Nanobody variants against the flagellar protein FliT

The nanobody covers a mostly helical surface of FliT, a flagellar protein from Pseudomonadota. One part of this surface is largely nonpolar, with leucine, alanine, methionine and a tryptophan. Another offers charged and polar side chains for salt bridges and hydrogen bonds. Every structure and every effect on binding described here is a computational prediction, not a measurement.

The target sequence is: MEQWTQDEAIAFECARECITDLMGIQSGLLCEEENKPNPDQASIDKYKAELSRLVRERTALTVTNQTEIARVRSEYGAMVRAWRASHKAMVQ

The starting nanobody, 116 residues long, is: QLQLVESGGGLVQAGGSLRLSCTASGSLFMMGWFRQGPGKEREFVAVINGKFGGTYYVDSVKGRFTISRDNAKNTLYLQMNSLKSEDTAVYYCAAILLERVSKMYWGKGTRVTVSS

Co-folded model of the target and the binder:
């Protein structure tokens, strides 16, 4: 029987959080567009598609696939950091 | 398909200046610069918000580097002043589109070498 170490479980949770953070960013963009006086439906459809894809990716992630967990943490982590940096610049 | 083309790299003495350019094709939400030094992982340098124009820099380049964008030309710039040997790296232009926040597009990179 395989056992997950504490480090492997933490890495898995961190990867899920990165995906959740990107879902939140994409959801904010969707909400912003939907609240415009003349929303662009093509953009709304694309934002919803990306949210659906992220939901599926988060659901498919398993603690046993540590290679995929590492990829998600590295790549999506960089994207979340860049997005939040851009947001800080906007509010300052 | 988003295409990013960097230019402006080269060899410069410490204390010198360079200006990097990145020409993009298409609509962009957020653009920035990353760099990868010898034997190091790619690291964040600077970002500019395409919608509002706000900027943010990694601490090691604040006050020395300036990111800017010419929206009419779809061109991103990085003005690098007071260059140090630790700034030696391949500099990459990067972009994130609103339609897919999980995908970062990268240019091919432009090499900057700062001699001591």

Numbering runs sequentially along each chain and follows no antibody scheme. At the start, binder Phe29 and Met30 lie against target Trp83, and binder Lys51 pairs with target Glu32. The binder loop from Leu98 to Met104 reaches target Leu22, Gln26, Lys46, Glu50, Arg53 and Met79, among others. Each step mutates the running best, initially this design, and is compared with it.

Step 1, R100D+V101T, ranks lower. Binder Arg100 forms a salt bridge with target Glu50, and binder Val101 rests on target Leu22 and Gln26. The variant has no reliable pose. An aspartate could repel Glu50 and a threonine could suit Leu22 less well, but the two effects cannot be separated.

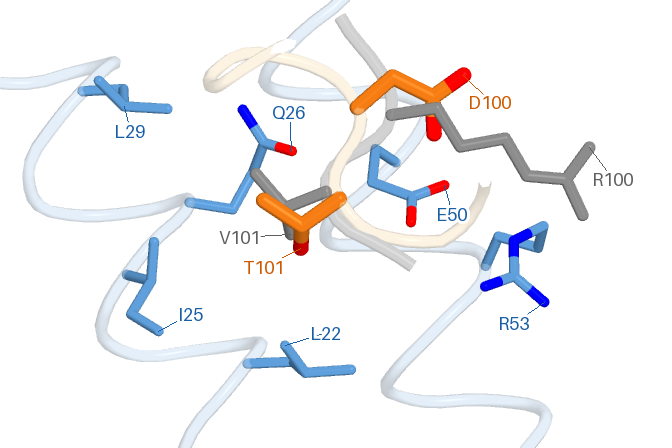
R100D+V101T laid onto the earlier pose, with old side chains gray, new ones orange and target residues, including Leu22, Gln26, Glu50 and Arg53, blue. Only one of the repeated predictions is pictured each time, with dashes for its possible hydrogen bonds; the text counts only contacts that most of the models share.

With T55Y+R100Y, step 2 is predicted to bind more weakly. Binder Thr55 has no steady contact to lose, whereas tyrosine at 100 cannot replace the salt bridge to target Glu50. The lost charge is a plausible cause, though the variant cannot be placed with confidence.

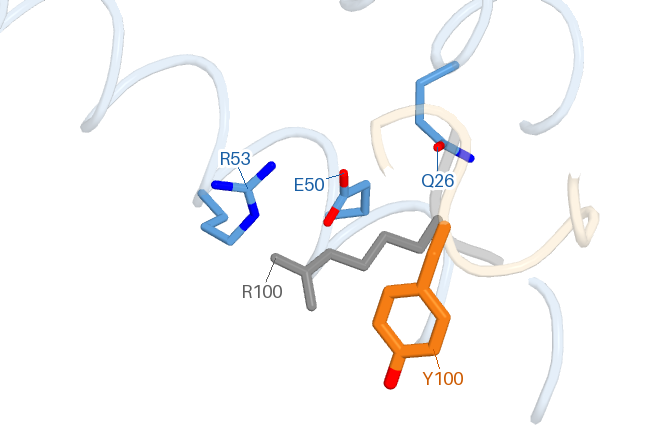
R100Y beside target Gln26, Glu50 and Arg53.

Step 3 makes M30L+L98K, which ranks higher and becomes the running best. Binder Leu30 sits on target Ala82 and Trp83, as methionine did. Binder Lys98 keeps the backbone hydrogen bond to target Gln26 and the contact with target Leu29, and also reaches target Tyr47. Binder Val101 gains target Ile25. Lysine's long chain may supply extra packing while leaving its charge exposed, but either mutation could account for the gain.

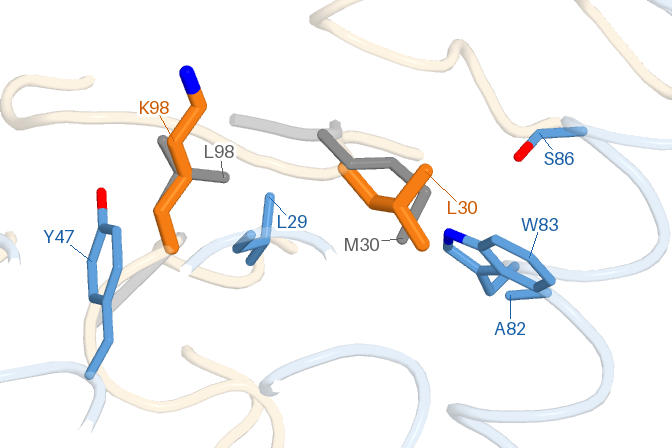
M30L+L98K with target Leu29, Tyr47, Ala82 and Trp83.

L30K, in step 4, is disfavored by the calculation. The lysine stays on target Trp83 and hydrogen bonds to target Ser86, but leaves target Ala82. Neither that bond nor new contacts from binder Phe44 and Val47 to target Ala85 make up the difference, which suggests that this spot prefers a nonpolar side chain to a charged one.

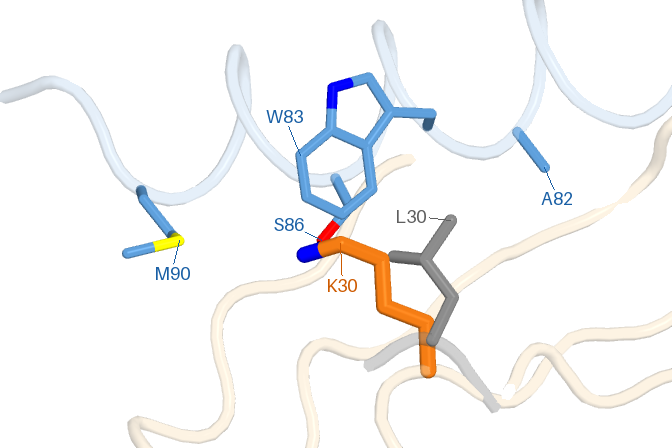
L30K among target Ala82, Trp83, Ser86 and Met90.

In step 5, V47F+R100I is predicted to be damaging. Binder Val47 touches target Ser86 in the running best, and no dependable pose emerges for the variant. Phenylalanine may crowd that contact, while isoleucine gives up the salt bridge to target Glu50. Acidic, aromatic and aliphatic replacements of binder Arg100 have now all ranked lower, though always alongside another mutation.

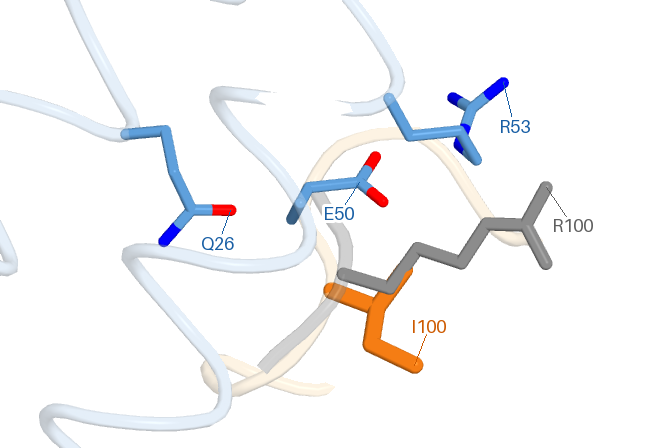
R100I near target Gln26, Glu50 and Arg53.

Step 6, L30A+K98A, ranks far lower. Alanine removes most of the side chain that meets target Ala82 and Trp83 at one position, and target Leu29 and Tyr47 at the other. The variant's placement is uncertain, but lost packing in two places is a reasonable explanation.

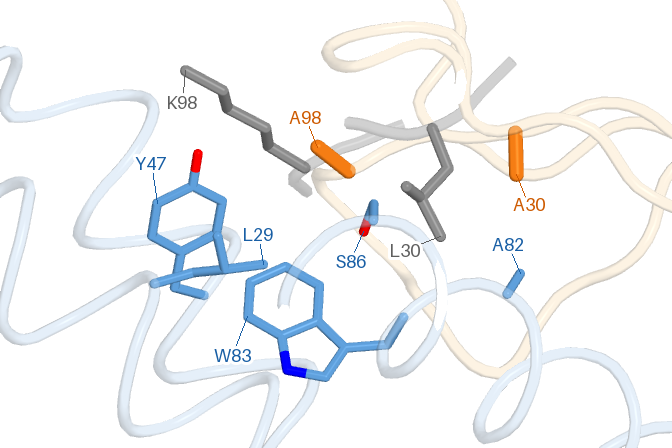
L30A+K98A with target Leu29, Tyr47, Ala82 and Trp83.

The calculation disfavors F52G+E99S in step 7. Glycine loses the contact of binder Phe52 with target Met90, while binder Ser99 keeps target Lys46 and adds Tyr47. Other contacts appear, including binder Ile96 on target Trp83, but binder Phe29 leaves target Ile25 and Leu29, and binder Leu30 leaves Trp83. Removing the ring may loosen the nonpolar patch, although the serine's share is unknown.

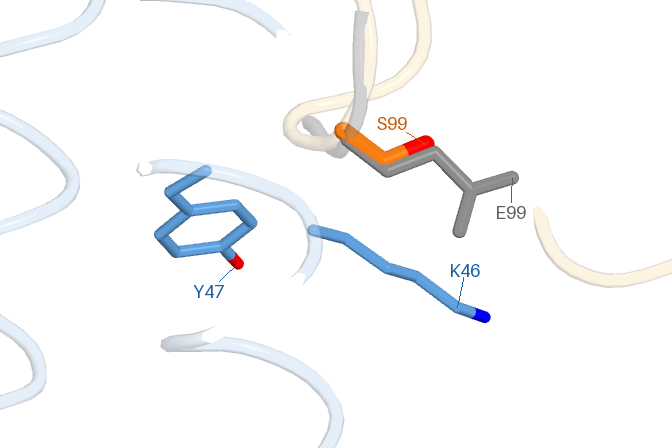
E99S next to target Lys46 and Tyr47.

K51L+M104E, step 8, is predicted to bind much more weakly. Leucine removes the salt bridge from binder Lys51 to target Glu32, and glutamate puts a charge where binder Met104 lies against target Met79. Either could be costly, and there is no trustworthy pose to distinguish them.

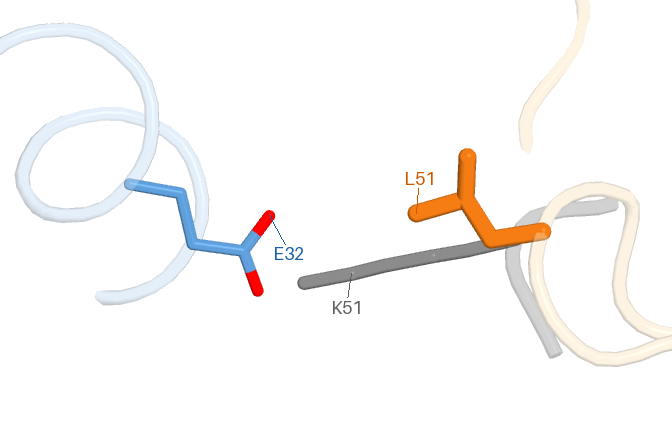
K51L laid onto the earlier pose, with target Glu32.

Step 9 changes only S102N and ranks far lower. Binder Ser102 hydrogen bonds to target Glu50 through both backbone and side chain, bonds to target Arg53, and rests against target Tyr76. The variant yields no clear pose. The small hydroxyl probably fits a tight polar network that the larger amide cannot reproduce.

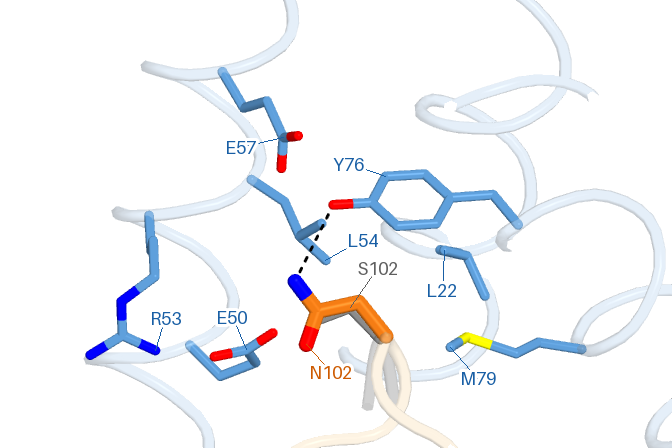
S102N surrounded by target residues including Glu50, Arg53, Leu54 and Tyr76.

In step 10, G53E+V101N is strongly disfavored. Binder Gly53 makes no steady contact, while binder Val101 nestles against target Leu22, Ile25 and Gln26. Asparagine may be too polar there, as threonine may have been in step 1. The variant cannot be positioned reliably, however, and replacing the glycine could also strain its loop.

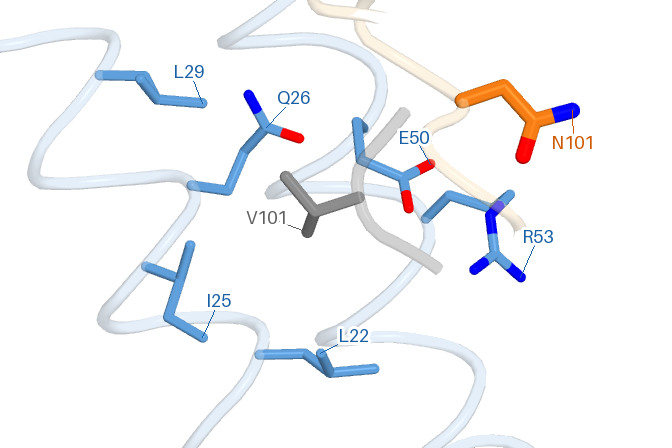
V101N laid onto the earlier pose, near target Leu22, Ile25, Gln26 and Leu29.

Step 11, F29L, is predicted to bind much more tightly and is carried forward with M30L+L98K. Binder Leu29 keeps the contacts with target Leu29 and Trp83, though both it and binder Val101 lose target Ile25. Binder Asn49 now packs against target Trp83 and Ser86, and binder Phe52 also reaches Trp83. The gain belongs to this one mutation, perhaps because the smaller side chain lets its neighbors close around the tryptophan.

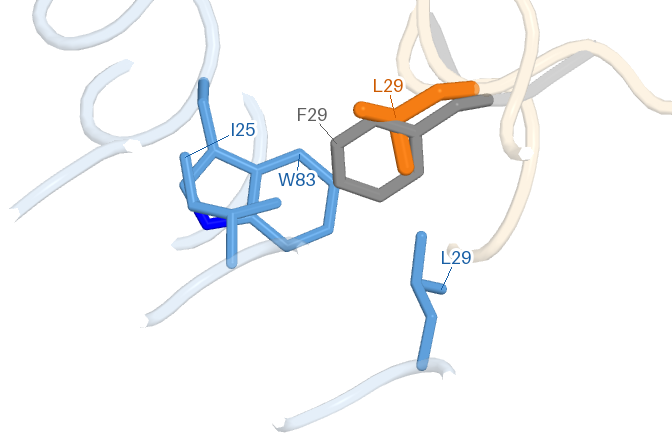
Binder F29L facing target Ile25, Leu29 and Trp83.

V47M+G54N ranks far lower in step 12. Binder Val47 and Gly54 only graze the target, and their larger replacements make fuller contact, with target Ala82 and Ser86 respectively. Yet binder Asn49 and Phe52 both lose target Trp83, and Phe52 also loses target His87. The added bulk seems to buy local contact at the expense of more valuable packing.

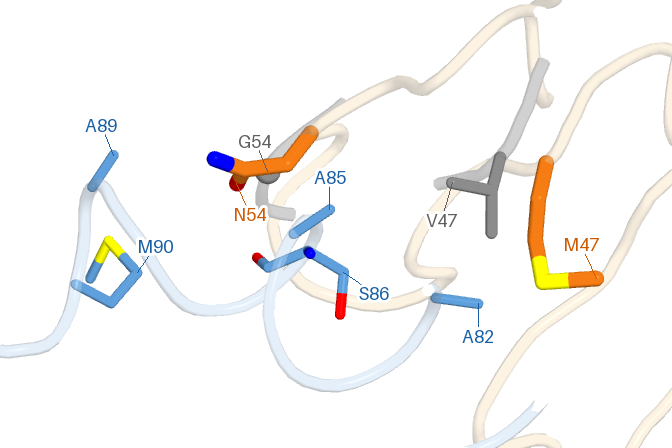
V47M+G54N along target Ala82, Ala85, Ser86 and Met90.

Step 13 introduces L29W+K103L, predicted to be severely damaging. Binder position 103 scarcely meets target Met79 with either side chain. Binder Trp29 touches target Trp83 but loses target Leu29, and the pose shifts: binder Leu30 leaves target Ala82, and binder Asn49 and Phe52 leave Trp83. This fits a preference for leucine over large rings at 29, although K103L may contribute.

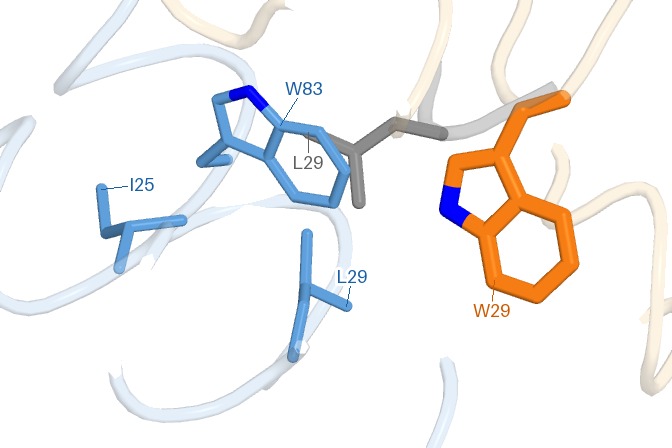
Binder L29W facing target Ile25, Leu29 and Trp83.

Y56H, in step 14, ranks about the same, so the running best keeps Tyr56. Both rings lie on target Ala85, suggesting that this contact does not depend on tyrosine in particular.

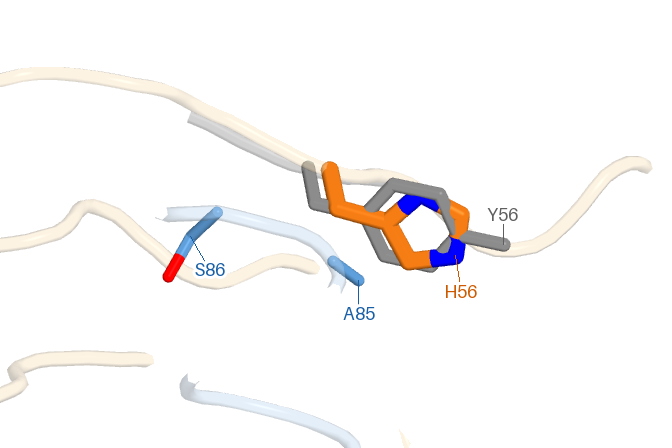
Y56H beside target Ala85 and Ser86.

Step 15, K51V+E99S, is favored by the calculation and becomes the running best. Binder Val51 trades the salt bridge with target Glu32 for packing on target Trp83. Binder Ser99 still touches target Lys46 without a salt bridge, and binder Leu29 gains target Ile25. Further nonpolar cover for the tryptophan may outweigh the lost charge pairs, which often contribute little when exposed to water. Neither mutation is isolated, but the result shifts suspicion toward F52G in step 7 and M104E in step 8.

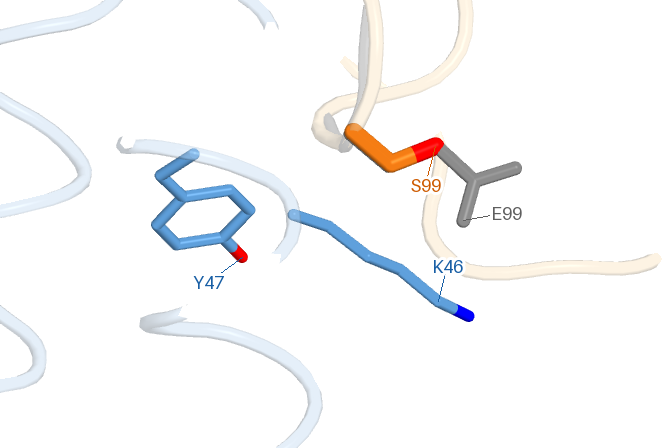
E99S with target Lys46 and Tyr47.

In step 16, G54S+M104A is predicted to be tolerated, with little change in rank, and is not carried forward. Binder Ser54 hydrogen bonds to the backbone of target Ser86, as glycine did, and both it and binder Phe52 gain target Met90. Binder Ala104 hardly reaches target Met79. The two effects may each be small, or they may cancel.

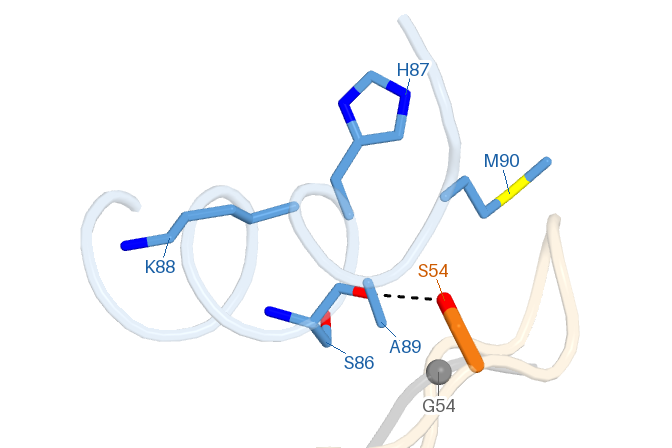
G54S alongside the target stretch from Ser86 to Met90.

The best design overall is that of step 15, carrying F29L+M30L+K51V+L98K+E99S. It ranks far higher than the start, and its interface is predicted with confidence.

Its sequence is: QLQLVESGGGLVQAGGSLRLSCTASGSLLLMGWFRQGPGKEREFVAVINGVFGGTYYVDSVKGRFTISRDNAKNTLYLQMNSLKSEDTAVYYCAAILKSRVSKMYWGKGTRVTVSS

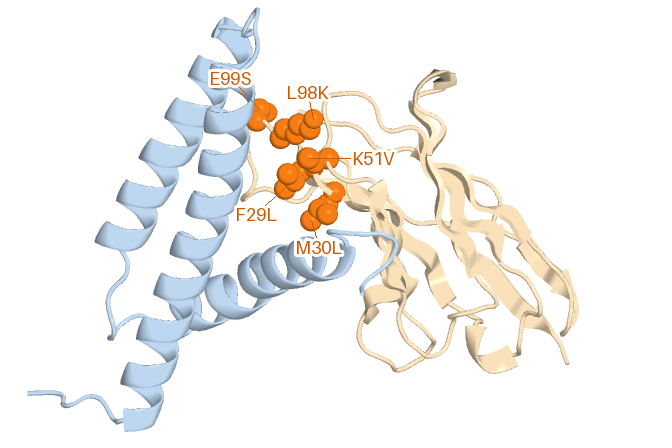
The whole final complex, with the target pale blue, the binder pale orange and the side chains that differ from the start as orange spheres.

On this face of FliT, the predictions favor close, mostly nonpolar packing around target Trp83. Leucine at binder 29 has the clearest support, and leucine at 30 is preferred to lysine. Binder Asn49, Val51 and Phe52 complete the cluster. The calculations disfavor large rings at 29, and also added bulk at 47 and 54 together, which comes with lost contact to the tryptophan.

In the binder's long loop, the predictions favor a small hydroxyl at 102, bonded to target Glu50 and Arg53, where even asparagine is strongly disfavored. Paired mutations suggest keeping arginine at 100 opposite Glu50, a nonpolar valine at 101 against target Leu22, and a long side chain such as lysine at 98 across target Leu29 and Tyr47, with the backbones of 98 and 101 bonded to target Gln26. They also caution against an acid at 104, beside target Met79. There is predicted latitude for histidine at 56 and for serine at 54 with alanine at 104, and the salt bridges to target Glu32 and Lys46 appear dispensable.